Changing a nanobody against Proton pump-interactor 1-like

The target is Proton pump-interactor 1-like, a protein from the fabid plants, and the sequence here may be a single domain of it.

Target: MKALRDDNRQFKSIIDEKIKEIEPLNQALGKLRNANNVGRNGGLCSSEEELNAVIQSLQYHIQHESIPLSEEKQILREIKQLEGTREKVIANAAMRTKLQDSMVQKEALQDQVKVRNVKLNPILFY

Starting nanobody: QVQLVQSGGGLVQAGGSLRLSCAASVRITSFRYIGWYRQAPGKQRELVADISSGGRPFYADSGKGRFTISRDNAKNTVYLQMNRLKPEDTAVYYCHALRRSGGWSAAWGQGTQVTVSS

Backbone model:
């Protein structure tokens, strides 16, 4: 029983570290959602792959379609705006992945603590 | 979220015809562009044809003169009529829509196989 209690203390310490990782990620992602609240994605593509697909579609039309100069200038400006979001798109995707990994690890450790508490205090769970 | 539901496709002999359909969950006039891309095995996805919000069609060279894109705004549906099909038209065809609402977003259909046998 002493070895299980020592393991639980170590797991709870690791869980506290994961919680400290999760809080700033949630704050940062929350601020980004508020800044982009016009659409459900907030005007920011969900991944670099989607960003590239949108930019390629717009570039393709400029290169192969006869469009008015004013419309071409607008699309070129919008492509430049999209390129300006690339670092933010990549950072948001990385933050979502790190948040998900930390939450999975936290939940796995919490489950281990629950299993060991049942073994340590079986009367408490009747 | 925008959903694009495709229908049509299948196996045809060379010289045959197929009509692809794509039904949208929102008004198709809200899309800056809606139409089709295709991807053959081992190749990159390429534009085939699309139609602008104002109704202006565009055709890539691969299907120009053989393919016709049209829309039915009342049914929220876009059609690709493919005539005189060739074996090189064999690919997975994807409905694609590009929308501007605060920012750019793309939607894709599930894909449909078109196979043209010699």

The site is mostly helical. It combines the target's nonpolar Val54, Leu58 and Leu82, the rings of Tyr60 and His61, and the acidic Glu50, Glu65, Glu71 and Glu78. Every structure and binding effect described here is computed, not measured. Numbering runs sequentially along each chain, not by an antibody scheme. Each design alters the incumbent, the best nanobody so far, and is compared with it.

Gly102, in the binder's CDR3 loop, grazes target Gly43. What does Gly102Ala do?

Result: The ranking is about the same, and the change is not kept. Ala102 only brushes target Val38, so its methyl group probably adds little.

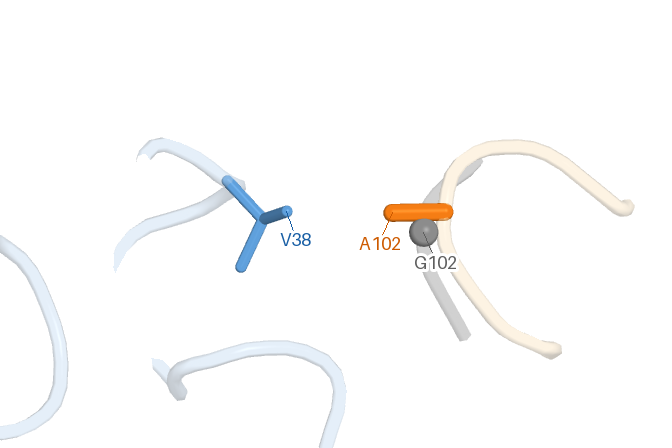
Gly102Ala is shown near target Val38, with the old residue gray, the new one orange and the target blue. The close-ups each come from a single predicted structure, whose polar contacts are dashed; the text follows the consensus of the predictions, so the two can differ.

In CDR3, Ser105 lightly touches target Glu50 and Val54, while the Ala106 backbone hydrogen-bonds to that glutamate. How does Ser105Thr with Ala106Phe fare?

Result: Predicted affinity holds roughly level, and the incumbent stays. Thr105 skims target Gly42 and Gly43, and Phe106 rests against Gly43, Cys45, Val54 and Leu82. Binder Tyr33 gains contact with target Leu58, and Trp108 with Glu50, but binder Leu47 leaves Tyr60 and Trp104 leaves Val54. Gains and losses may cancel.

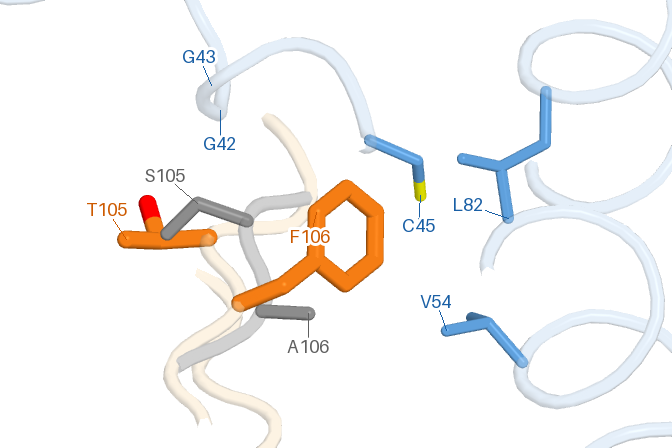
Ser105Thr and Ala106Phe appear with target Gly42, Gly43, Cys45, Val54 and Leu82, the old binder overlaid on the new pose.

Arg56 in CDR2 forms a salt bridge with target Glu65, as Arg100 in CDR3 does with Glu78. What follows from Arg56Ala plus Arg100Tyr?

Result: The design ranks worse and is dropped. It cannot be placed reliably on the target, plausibly because two charge pairs disappear at once.

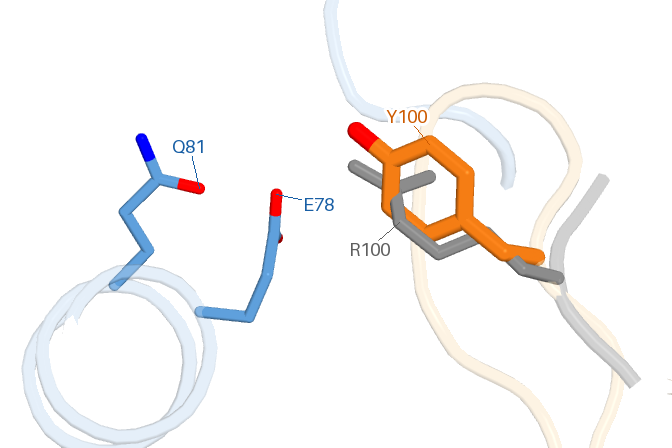
Arg100Tyr is shown with target Glu78 and Gln81.

The binder's Asp50, in CDR2, hydrogen-bonds to target His61, and Gly103 in CDR3 grazes target Gly43. What is the effect of Asp50Glu with Gly103Asn?

Result: Predicted affinity falls, and neither change is kept. No dependable pose emerges. A longer acid might misalign the hydrogen bond, or the loop might need glycine's flexibility.

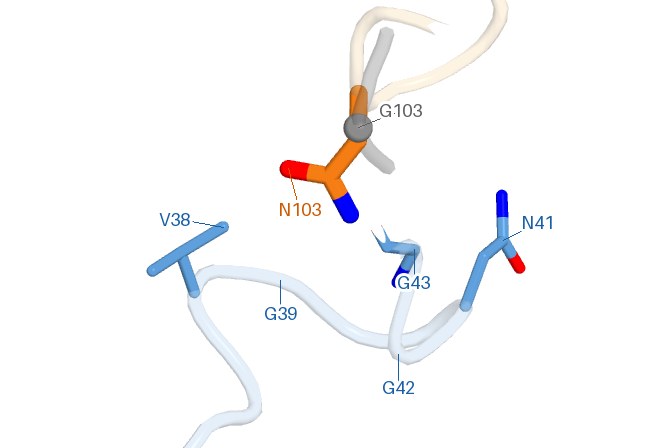
Gly103Asn is shown with target Val38, Gly39, Asn41, Gly42 and Gly43.

Arg32 in CDR1 pairs with target Glu71, and Leu98 in CDR3 lies against target Val54 and Leu58. How does Arg32Tyr with Leu98Pro compare?

Result: This design is expected to be a weaker binder and is set aside. Its placement is uncertain. Proline could distort the backbone and sacrifice nonpolar contact, but the missing charge could also matter.

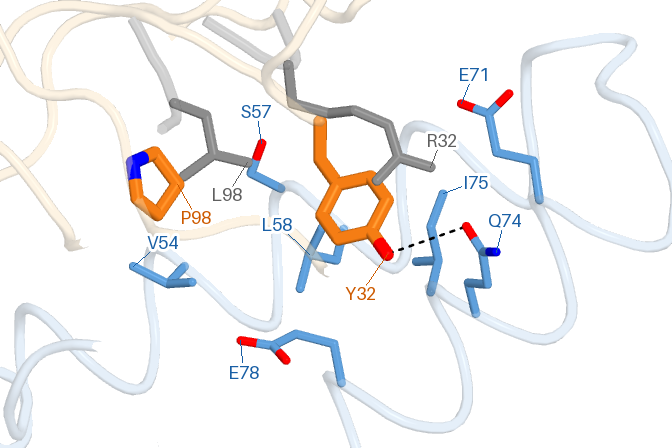
Arg32Tyr and Leu98Pro appear with target residues including Val54, Leu58, Glu71 and Ile75.

CDR3's Gly102 still makes only glancing contact with target Gly43. What about Gly102Ser?

Result: The design roughly ties with the incumbent, which stays. Like alanine, serine merely brushes target Val38, suggesting room for a small side chain.

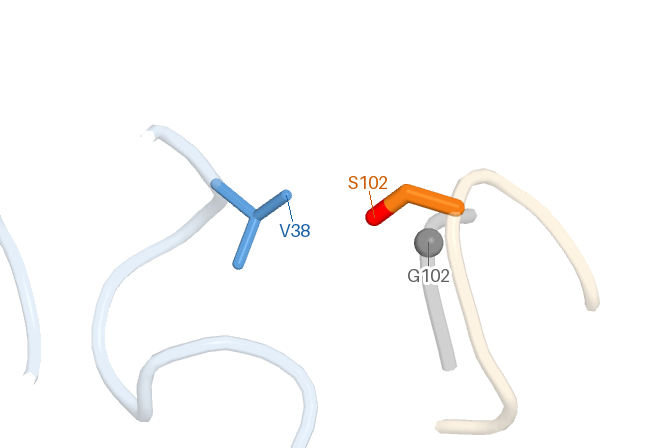
Gly102Ser is shown beside target Val38.

Tyr33 in CDR1 lies against target His61 and hydrogen-bonds to Glu65. Trp104 in CDR3 nestles among target Val54, Leu58, Glu78 and Leu82. What happens with Tyr33Glu and Trp104Arg?

Result: The pair is inferior by the score and is discarded. No trustworthy pose is found. Charged side chains probably cannot replace the broad contact of these rings, though either change could be responsible.

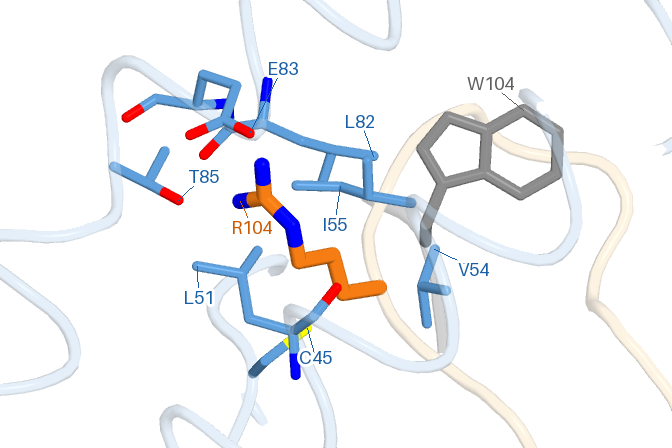
Trp104Arg is overlaid on the earlier pose, near target residues including Leu51, Val54, Ile55 and Leu82.

CDR3's Arg100 bridges to target Glu78. What does Arg100Tyr do alone?

Result: Predicted affinity falls, so arginine stays. The variant has no reliable pose, but a neutral ring seems a poor substitute for the charge pair in this setting.

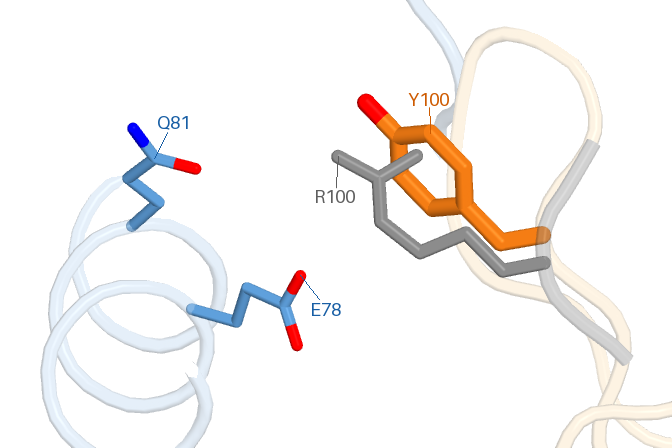
The single change Arg100Tyr appears with target Glu78 and Gln81.

Ser101 in CDR3 has no consistent contact with the target. How does Ser101Asp fare?

Result: It ranks about level and is not adopted. Aspartate finds no lasting partner either, which may be why its charge matters little.

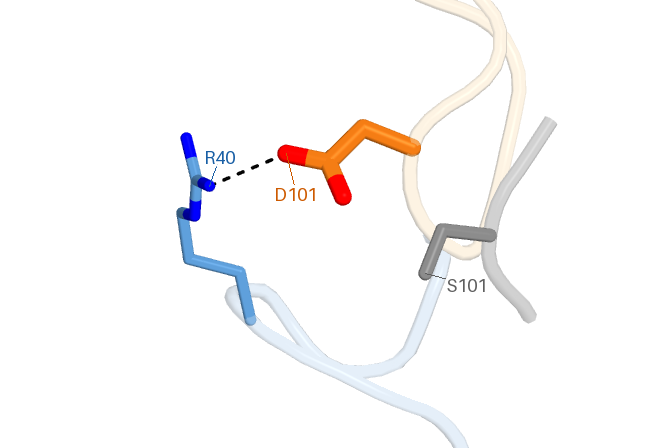
Ser101Asp is shown with target Arg40.

CDR1's Arg32 forms a salt bridge with target Glu71. What does Arg32Tyr do alone?

Result: It ranks worse, and the starting design remains the incumbent. The pose is unresolved, but in this sequence tyrosine apparently fails to make up for the lost bridge.

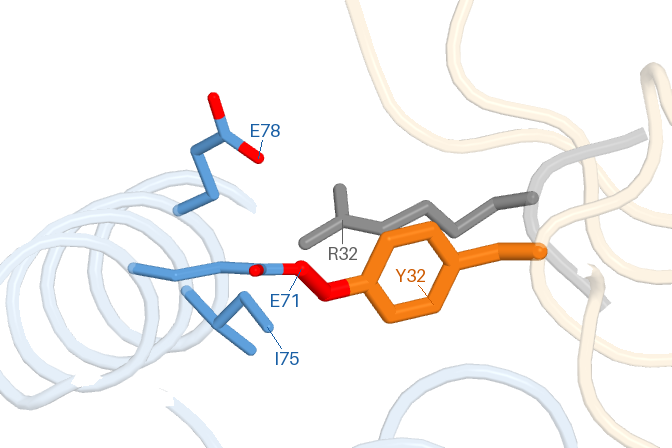
Arg32Tyr is shown with target Glu71, Ile75 and Glu78.

Ser105 in CDR3 only just reaches target Glu50 and Val54. What comes of Ser105Arg?

Result: Predicted affinity rises, and this design becomes the incumbent. Arg105 forms a salt bridge with target Glu50, and binder Trp108 settles against target Ala53. Arginine's length and positive charge probably engage the acid in a way that serine and threonine cannot.

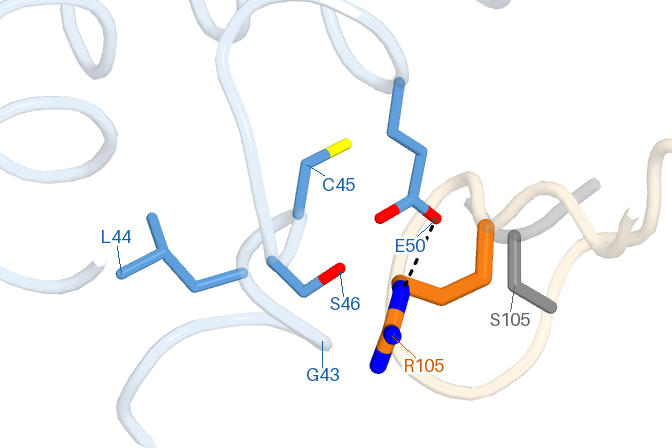
Ser105Arg appears with target Gly43, Leu44, Cys45, Ser46 and Glu50.

In CDR3, Gly102 now skims target Gly42 and Gly43, and the Ala106 backbone hydrogen-bonds to target Glu50. How does Gly102Thr with Ala106Met compare?

Result: The design is superior by the score, and both changes carry forward. Thr102 lightly touches target Asn36, Gly42 and Gly43. Met106 keeps the backbone bond and covers target Ala53 and Val54, while binder Trp108 leaves Ala53. Flexible, nonpolar methionine plausibly suits that patch, but its contribution cannot be separated from threonine's.

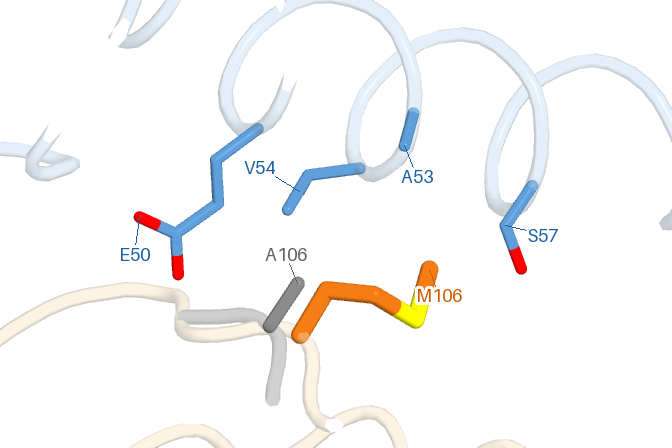
Ala106Met is shown with target Glu50, Ala53, Val54 and Ser57.

Arg100 in CDR3 still pairs with target Glu78. What is the effect of Arg100Gln?

Result: A weaker binder is expected, and the incumbent stands. Gln100 only grazes target Gly42 and Glu78. Binder Arg32 gains a bridge to Glu78, while Trp104 loses a hydrogen bond to it. Binder Arg105 bonds to the target's Leu44 backbone but loses packing against Glu50. These rearrangements apparently do not repay the lost charge pair.

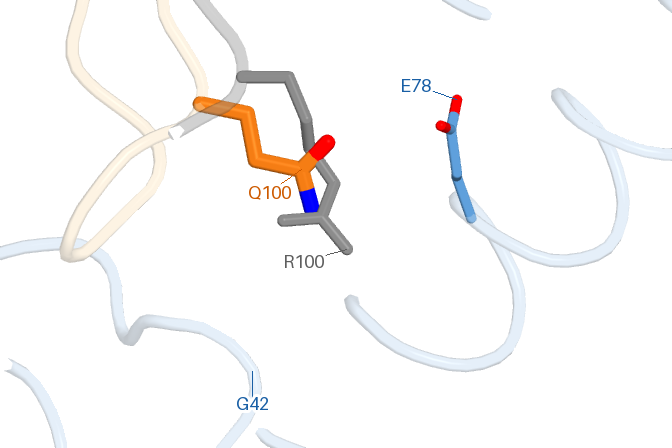
Arg100Gln is shown with target Gly42 and Glu78.

Binder Arg32 and Arg100 bridge to target Glu71 and Glu78 respectively, while Ser52 in CDR2 has no regular partner. What happens with Arg32Tyr, Ser52Asn and Arg100Gln together?

Result: The design ranks better and becomes the incumbent. Tyr32 lies against target Leu58 and Ile75, Gln100 brushes Glu78, and Asn52 makes no lasting contact. Arg32Tyr and Arg100Gln each rank worse alone, the former in an earlier incumbent, so their effects seem to depend on the surrounding sequence. Nonpolar contact may replace charge pairing, but the contacts do not fully explain the reversal, and no single change can take the credit.

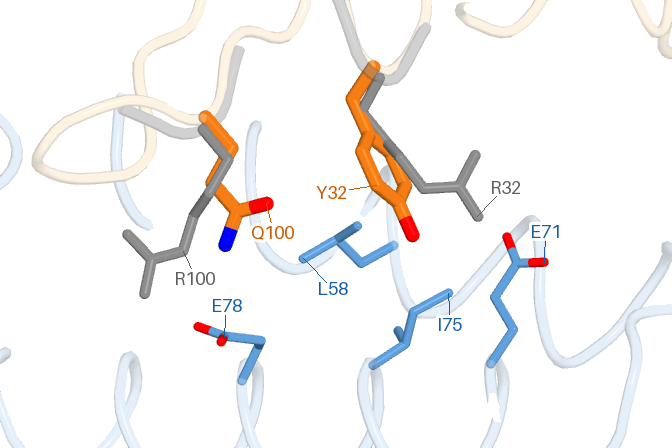
Arg32Tyr and Arg100Gln appear with target Leu58, Glu71, Ile75 and Glu78.

Phe31 in CDR1 has no stable target contact, and Thr102 in CDR3 now shares a backbone-to-backbone hydrogen bond with target Gly43. What do Phe31Leu and Thr102Asn do?

Result: Predicted affinity is essentially unchanged, and neither is kept. Asn102 retains that bond and adds hydrogen bonds to the backbones of target Asn36 and Gly43. Binder Tyr32 loses contact with target Ile75, perhaps offsetting them.

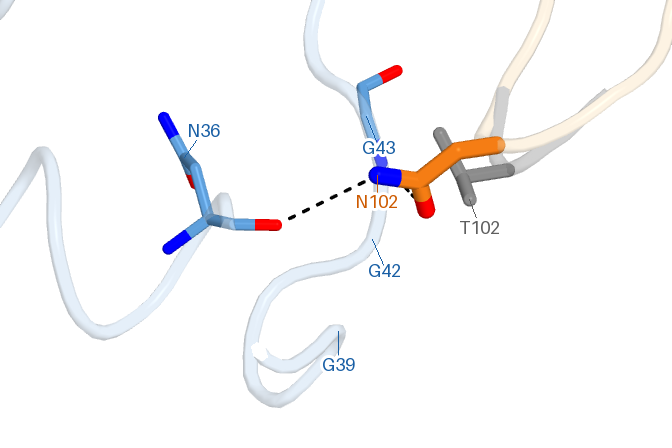
Thr102Asn is shown with target Asn36, Gly39, Gly42 and Gly43.

The best design overall carries Arg32Tyr, Ser52Asn, Arg100Gln, Gly102Thr, Ser105Arg and Ala106Met. It ranks far better than the start, and its interface is predicted with moderate confidence.

Final nanobody: QVQLVQSGGGLVQAGGSLRLSCAASVRITSFYYIGWYRQAPGKQRELVADINSGGRPFYADSGKGRFTISRDNAKNTVYLQMNRLKPEDTAVYYCHALRQSTGWRMAWGQGTQVTVSS

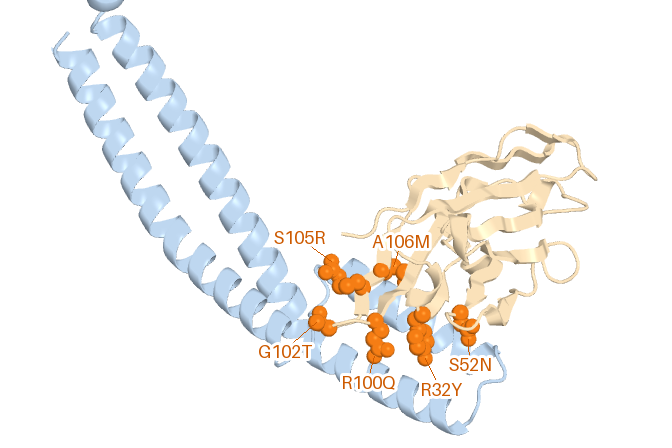
The final complex shows the target in pale blue and the binder in pale orange, with changed side chains as orange spheres.

Against this target, the predictions favor a nonpolar and aromatic center. Binder Leu98 and Trp104 cover target Val54 and Leu58, Met106 extends over Ala53, and binder Tyr33, Leu47 and Phe58 meet the surface around Tyr60 and His61. They also favor matched polar partners: arginine at 105 for target Glu50, the only gain traced to one change, alongside the retained Arg56 for Glu65 and Asp50 for His61.

Binder positions 32 and 100 do well either as two arginines or as tyrosine and glutamine accompanied by Asn52 and the altered CDR3. Single changes at 101 and 102 make little difference. The predictions disfavor replacing Arg32 or Arg100 alone and, less certainly because the changes come in pairs, charges at 33 and 104, proline at 98, alanine at 56, glutamate at 50 and asparagine at 103.